The target is a cyanovirin-N domain-containing protein from Diaporthales.

Target sequence: MQVSSIITAITLALSGTTLATDGFLDSCSNFTLTDLNGVRGRSPILTATCKLNETTMWSELNLNNCLGWSAIDCSFIFPPSGGFTDSVTGCNNTFYGGDEHFGENFGCYGPCTDSNPDEYYDVFTLNSIIGNTDGSLSC

Starting binder: QLILEYKDENDLDDLRFRFKKSDKEAQKLFKKAMPALQQYRQQPPEAYPQFFEQMRQQGVDVRQRQ

All structures and mutational effects described here were predicted by computation, not measured.

## Trial 1: R18K

Arg18, on the binder's second strand, lay against the target's Asp122. Replacing it with lysine was predicted to strengthen binding, and R18K entered the parent sequence. Lys18 kept that contact, touched target Ser75 and hydrogen-bonded to the backbone of target Asp73. Its compact amine may fit this acidic spot better than a broad guanidinium group.

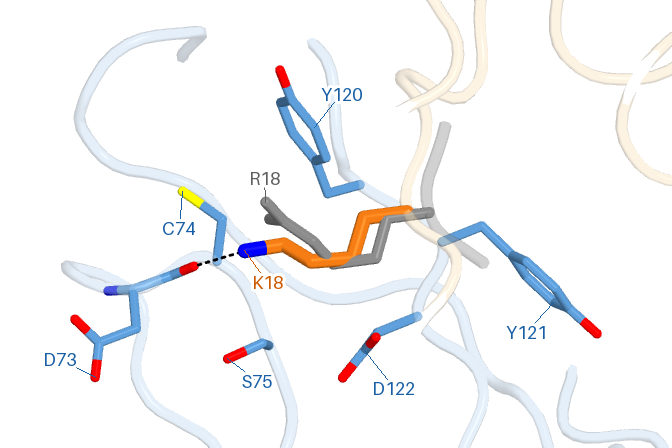
R18K beside target Asp73, Ser75 and Asp122, with the old side chain gray, the new one orange and target residues blue. Here and below, any dashes link polar atoms that lie close in one sampled model; the discussion ignores those that don't recur across predictions.

## Trial 2: K21G

In the loop after that strand, Lys21 rested on target Tyr109 and formed a salt bridge with target Glu119. Glycine was strongly disfavored by the calculation. The backbone hydrogen bond to Glu119 survived, but the side-chain contacts vanished, and added flexibility may have compounded the loss.

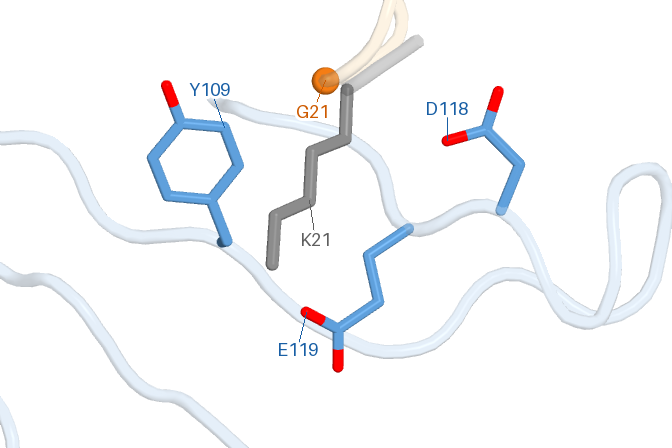
K21G with target Tyr109, Asp118 and Glu119.

## Trial 3: K21H

The same lysine, lying against target Tyr109 and Glu119, next became histidine. This was a predicted loss, though a milder one. His21 touched both residues but made no salt bridge, suggesting that a largely neutral ring does only part of lysine's job.

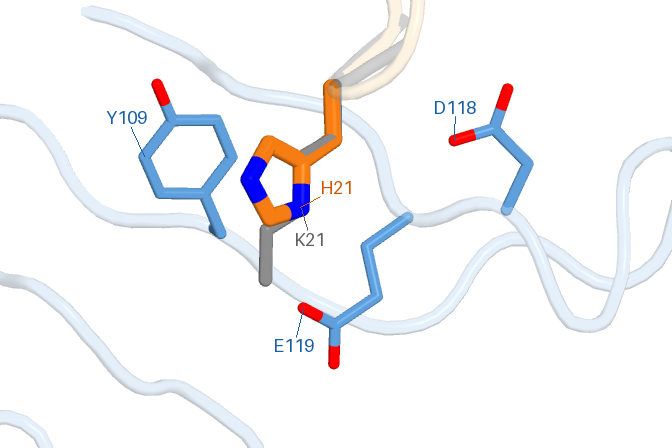
K21H with target Tyr109, Asp118 and Glu119.

## Trial 4: F17L and R41K

Binder Phe17 paired through its backbone with target Val123, while Arg41, on the binder's first helix, formed a salt bridge with target Glu104. Together the mutations were predicted to stabilize the complex, and both were carried forward. Leu17 and Lys41 preserved those interactions, so the contacts neither explain the gain nor assign it to either mutation.

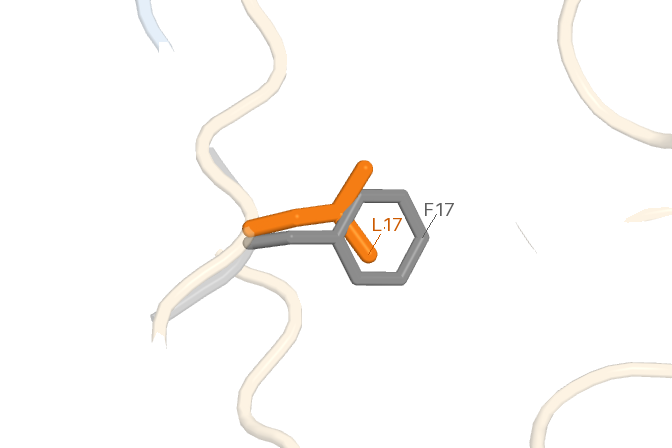
F17L, with no target residue near enough to be drawn.

## Trial 5: L17K

Leu17, its backbone bonded to target Val123, was changed to lysine. A large predicted loss followed, and the binder could no longer be placed reliably on the target. Leucine and phenylalanine had both allowed docking, so a charge in nonpolar surroundings is a plausible cause.

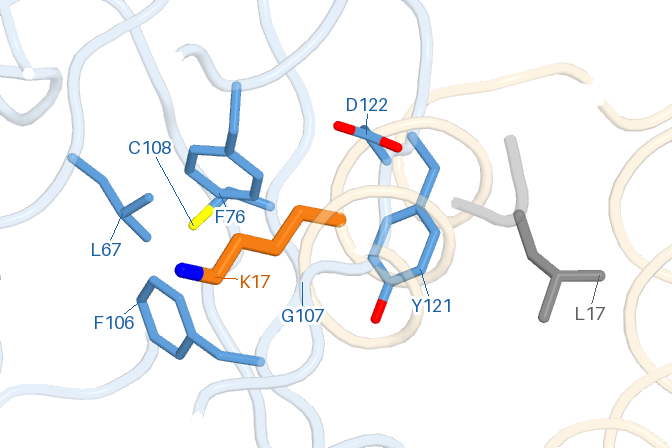
L17K laid onto the parent's pose, near target Leu67, Phe76, Phe106 and Tyr121.

## Trial 6: Q38S

Gln38, on the binder's first helix, only grazed target His101 and Glu104. Serine left predicted binding essentially unchanged and was not adopted. It made no lasting contact, implying that the glutamine had contributed little.

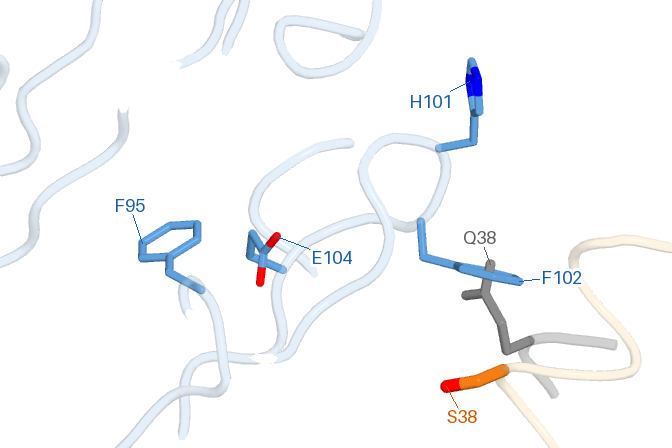
Q38S with target Phe95, His101 and Glu104.

## Trial 7: K18Q and F30S

Binder Lys18 engaged target Asp73, Tyr120 and Asp122, and Phe30, on the binder's first helix, covered target Tyr121 and Val123. The pair of mutations was predicted to weaken binding sharply. Gln18 found hydrogen bonds to Asp122 and the backbone of target Cys74, but Ser30 lost touch with the target. The missing charge, the missing hydrophobic cover, or both could be responsible.

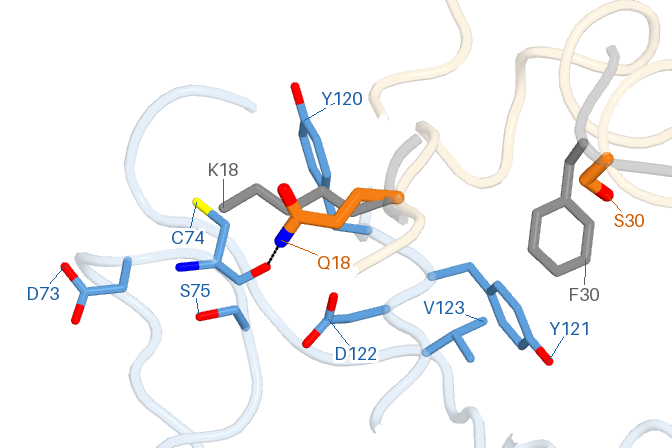
K18Q and F30S with target Asp73, Cys74, Tyr121, Asp122 and Val123.

## Trial 8: A36K and Q38E

On the binder's first helix, Ala36 had no persistent partner and Gln38 brushed target His101 and Glu104. The calculation was indifferent to these mutations, so the parent sequence stood. Lys36 stayed out of contact, while Glu38 met target Tyr96 and hydrogen-bonded to target Asn105. Repulsion from nearby Glu104 may have cancelled any benefit.

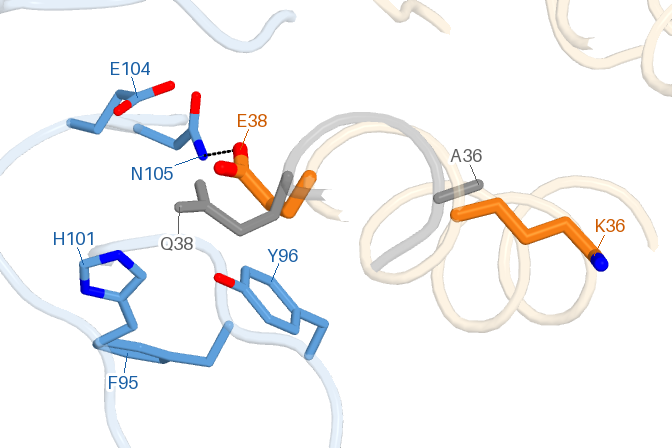
Q38E and A36K with target Tyr96, Glu104 and Asn105.

## Trial 9: R16F

From the binder's second strand, Arg16 made a salt bridge to Asp122, a hydrogen bond to the Phe76 backbone and a contact with Phe124, all on the target. Phenylalanine was predicted to destabilize the complex severely, and no dependable binding mode emerged. The likely reason is that an aromatic ring can replace neither polar interaction.

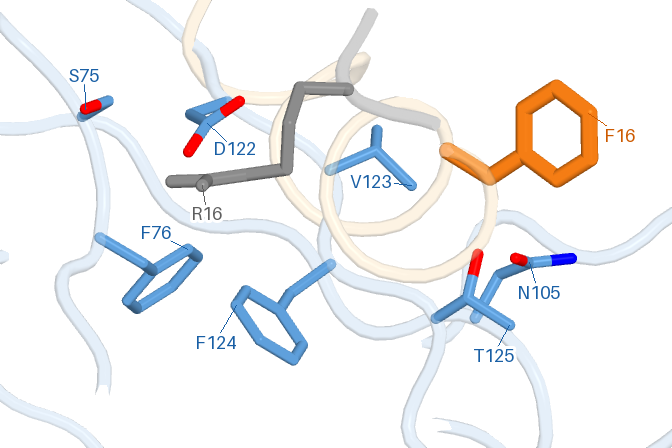
R16F laid onto the parent's pose, near target Phe76, Asp122 and Phe124.

## Trial 10: D14R and V60A

Neither Asp14 nor Val60, both in binder loops, touched the target consistently. Their joint replacement was predicted to boost binding, and both mutations joined the parent sequence. Arg14 formed a salt bridge with target Asp22 and lay against target Ser128, hydrogen-bonding to its backbone, while Ala60 remained off the interface. Arginine's reach and charge offer the likelier explanation, although the mutations were never separated.

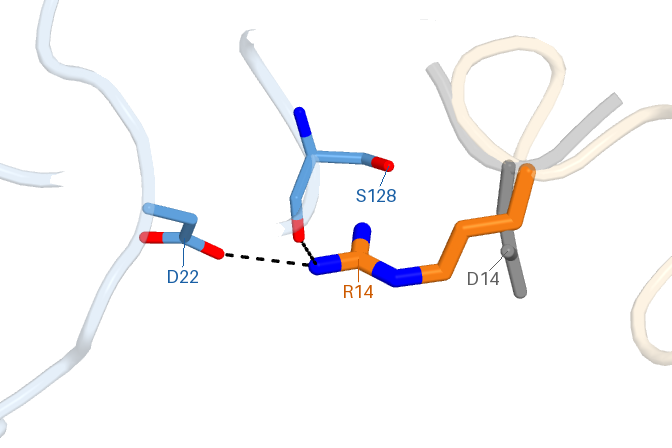
D14R with target Asp22 and Ser128.

## Trial 11: K18H and Q38M

Binder Lys18 bonded to the backbone of target Asp73, and binder Gln38 now leaned on target Phe95. The calculation heavily disfavored this combination. His18 stayed against target Tyr120 and Asp122 but lost the Asp73 bond, and Met38 merely skimmed the surface. Histidine probably lacks the reach and charge needed here, though methionine may share the blame.

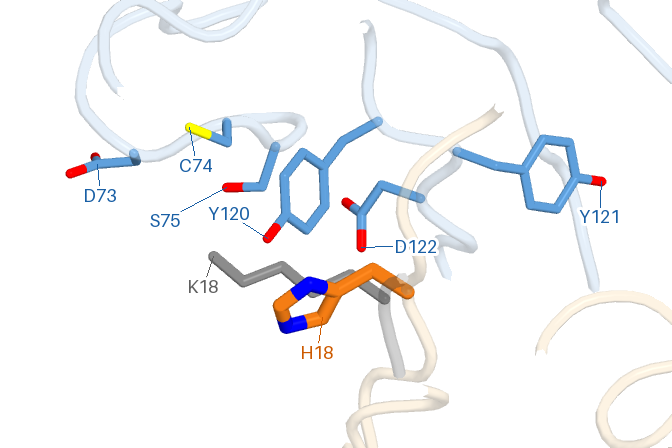
K18H with target Asp73, Tyr120 and Asp122.

## Trial 12: K41Y

Lys41 tied the binder's first helix to target Glu104 through a salt bridge. Tyrosine was predicted to diminish binding. It made only glancing contact with the glutamate, which suggests that charge matters more here than bulk.

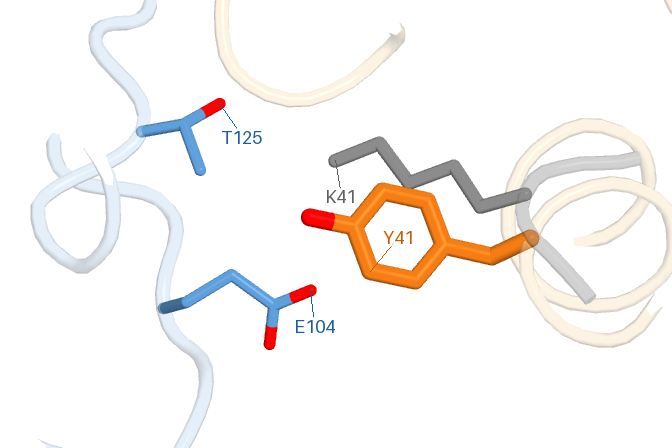
K41Y with target Glu104 and Thr125.

## Trial 13: R14N and P35K

Binder Arg14 held target Asp22 and Ser128, whereas Pro35, in the binder's first helix, had no regular partner. The result was a predicted loss. Neither new residue engaged the target. Short, neutral asparagine presumably could not stand in for arginine, although an effect of P35K cannot be excluded.

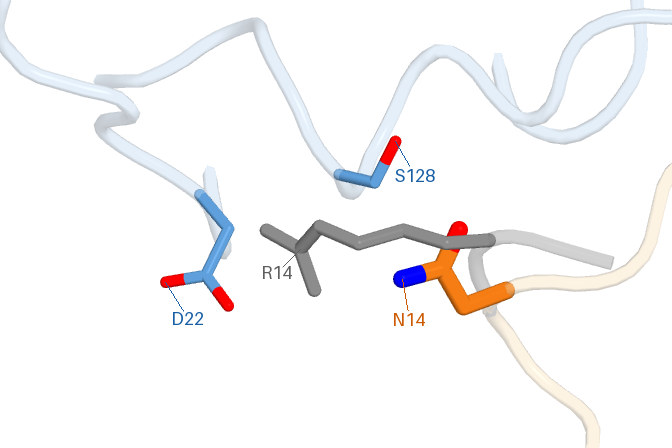
R14N with target Asp22 and Ser128.

## Trial 14: F19V and Q38D

Phe19, on the binder's second strand, met target Tyr121 through both backbone pairing and packing, and binder Gln38 touched target Phe95. These mutations were predicted to weaken binding greatly. Val19 retained both kinds of contact, while Asp38 scarcely reached Phe95. The contacts explain little of so large a loss, but valine offers less surface, and aspartate is a poor helix former.

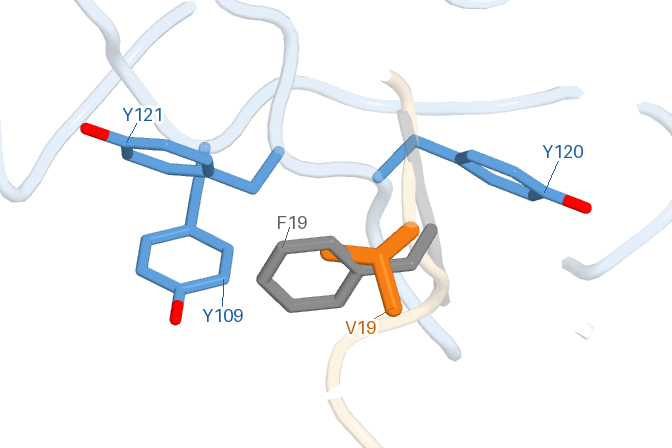
F19V with target Tyr109, Tyr120 and Tyr121.

## Trial 15: R14Y and K18H

The binder's Arg14 paired with target Asp22, and its Lys18 bonded to the backbone of target Asp73. Replacing both was strongly disfavored by the calculation. Tyr14 kept only the packing against target Ser128, and His18 again missed Asp73, despite hydrogen-bonding to target Asp122. Removing positive charge at both acidic sites probably accounts for the decline.

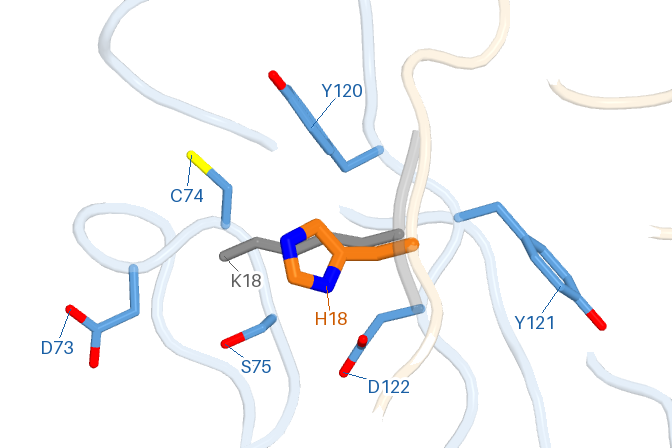
K18H with target Asp73, Tyr120 and Asp122.

## Trial 16: K21N

Binder Lys21, still against target Tyr109 and Glu119, became asparagine. The mutation was predicted to destabilize the complex. Like histidine, Asn21 kept the Tyr109 contact and the backbone bond without the salt bridge. Since glycine fared worse than either, packing and charge both appear to count.

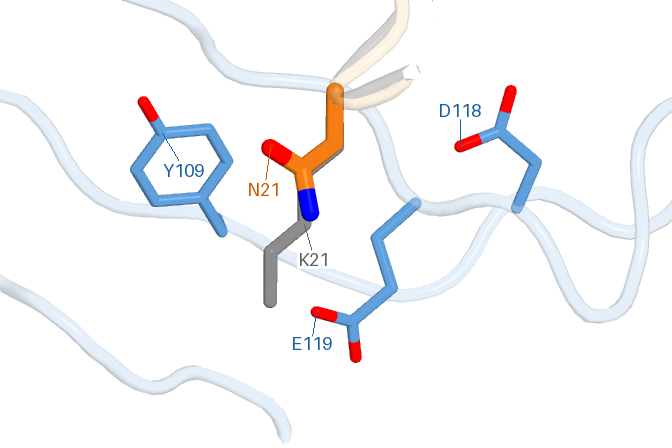
K21N with target Tyr109, Asp118 and Glu119.

## Trial 17: R14M and K41H

Binder Arg14 and Lys41 formed salt bridges with target Asp22 and Glu104, respectively. Predicted binding diminished when both were replaced. Met14 only brushed target Ser128, and His41 had no stable contact. This fits a preference for positive charge at each site, though their shares of the loss are unknown.

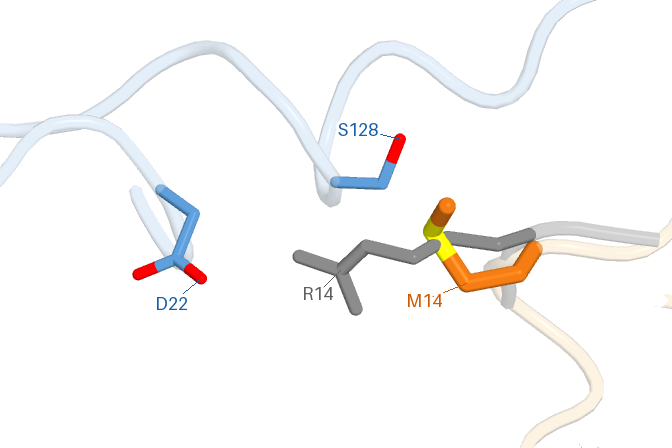
R14M with target Asp22 and Ser128.

## Trial 18: L17F and Y48F

Binder Leu17 paired with the backbone of target Val123, while Tyr48, on the binder's second helix, made no sustained target contact. The calculation gave a large predicted loss. Phe17 added packing against Val123 and Phe48 stayed uninvolved, but binder Arg14 lost its hydrogen bond to target Ser128, and binder Arg16 its packing against target Phe76. The bulkier ring may have shifted the strand, consistent with trial 4, but Y48F could also have contributed.

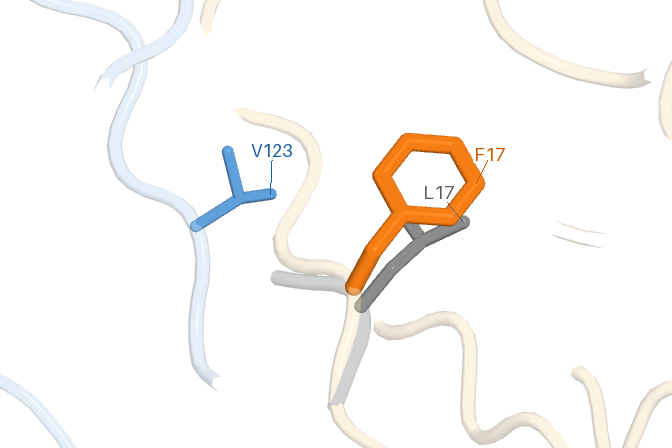
L17F with target Val123.

## The resulting design

The best design came from trial 10. It carried D14R, F17L, R18K, R41K and V60A, and was strongly favored over the start, with a confidently predicted interface.

Final binder: QLILEYKDENDLDRLRLKFKKSDKEAQKLFKKAMPALQQYKQQPPEAYPQFFEQMRQQGADVRQRQ

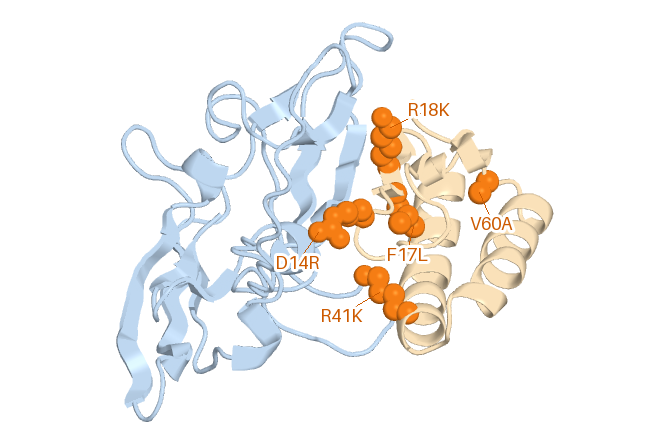
The final complex, with the target pale blue, the binder pale orange and side chains that differ from the start as orange spheres.

## What this target wants

The predictions favor a binder that pairs its backbone at positions 17, 19 and 21 with target Val123, Tyr121 and Glu119, and offers long, positive side chains to the surrounding acidic surface. Binder Arg14, Arg16, Lys21 and Lys41 met target Asp22, Asp122, Glu119 and Glu104, respectively. At binder position 18, lysine reached the backbone of target Asp73 and was preferred even to arginine.

Among the binder's nonpolar positions, the predictions favor leucine at 17 and phenylalanines at 19 and 30 against target Tyr121, though this rests mostly on paired mutations. Position 38 tolerated serine and glutamate without predicted gain. The changes to avoid are lysine at 17, glycine at 21, neutral replacements for the interface arginines and lysines, and probably any shrinking of the two phenylalanines.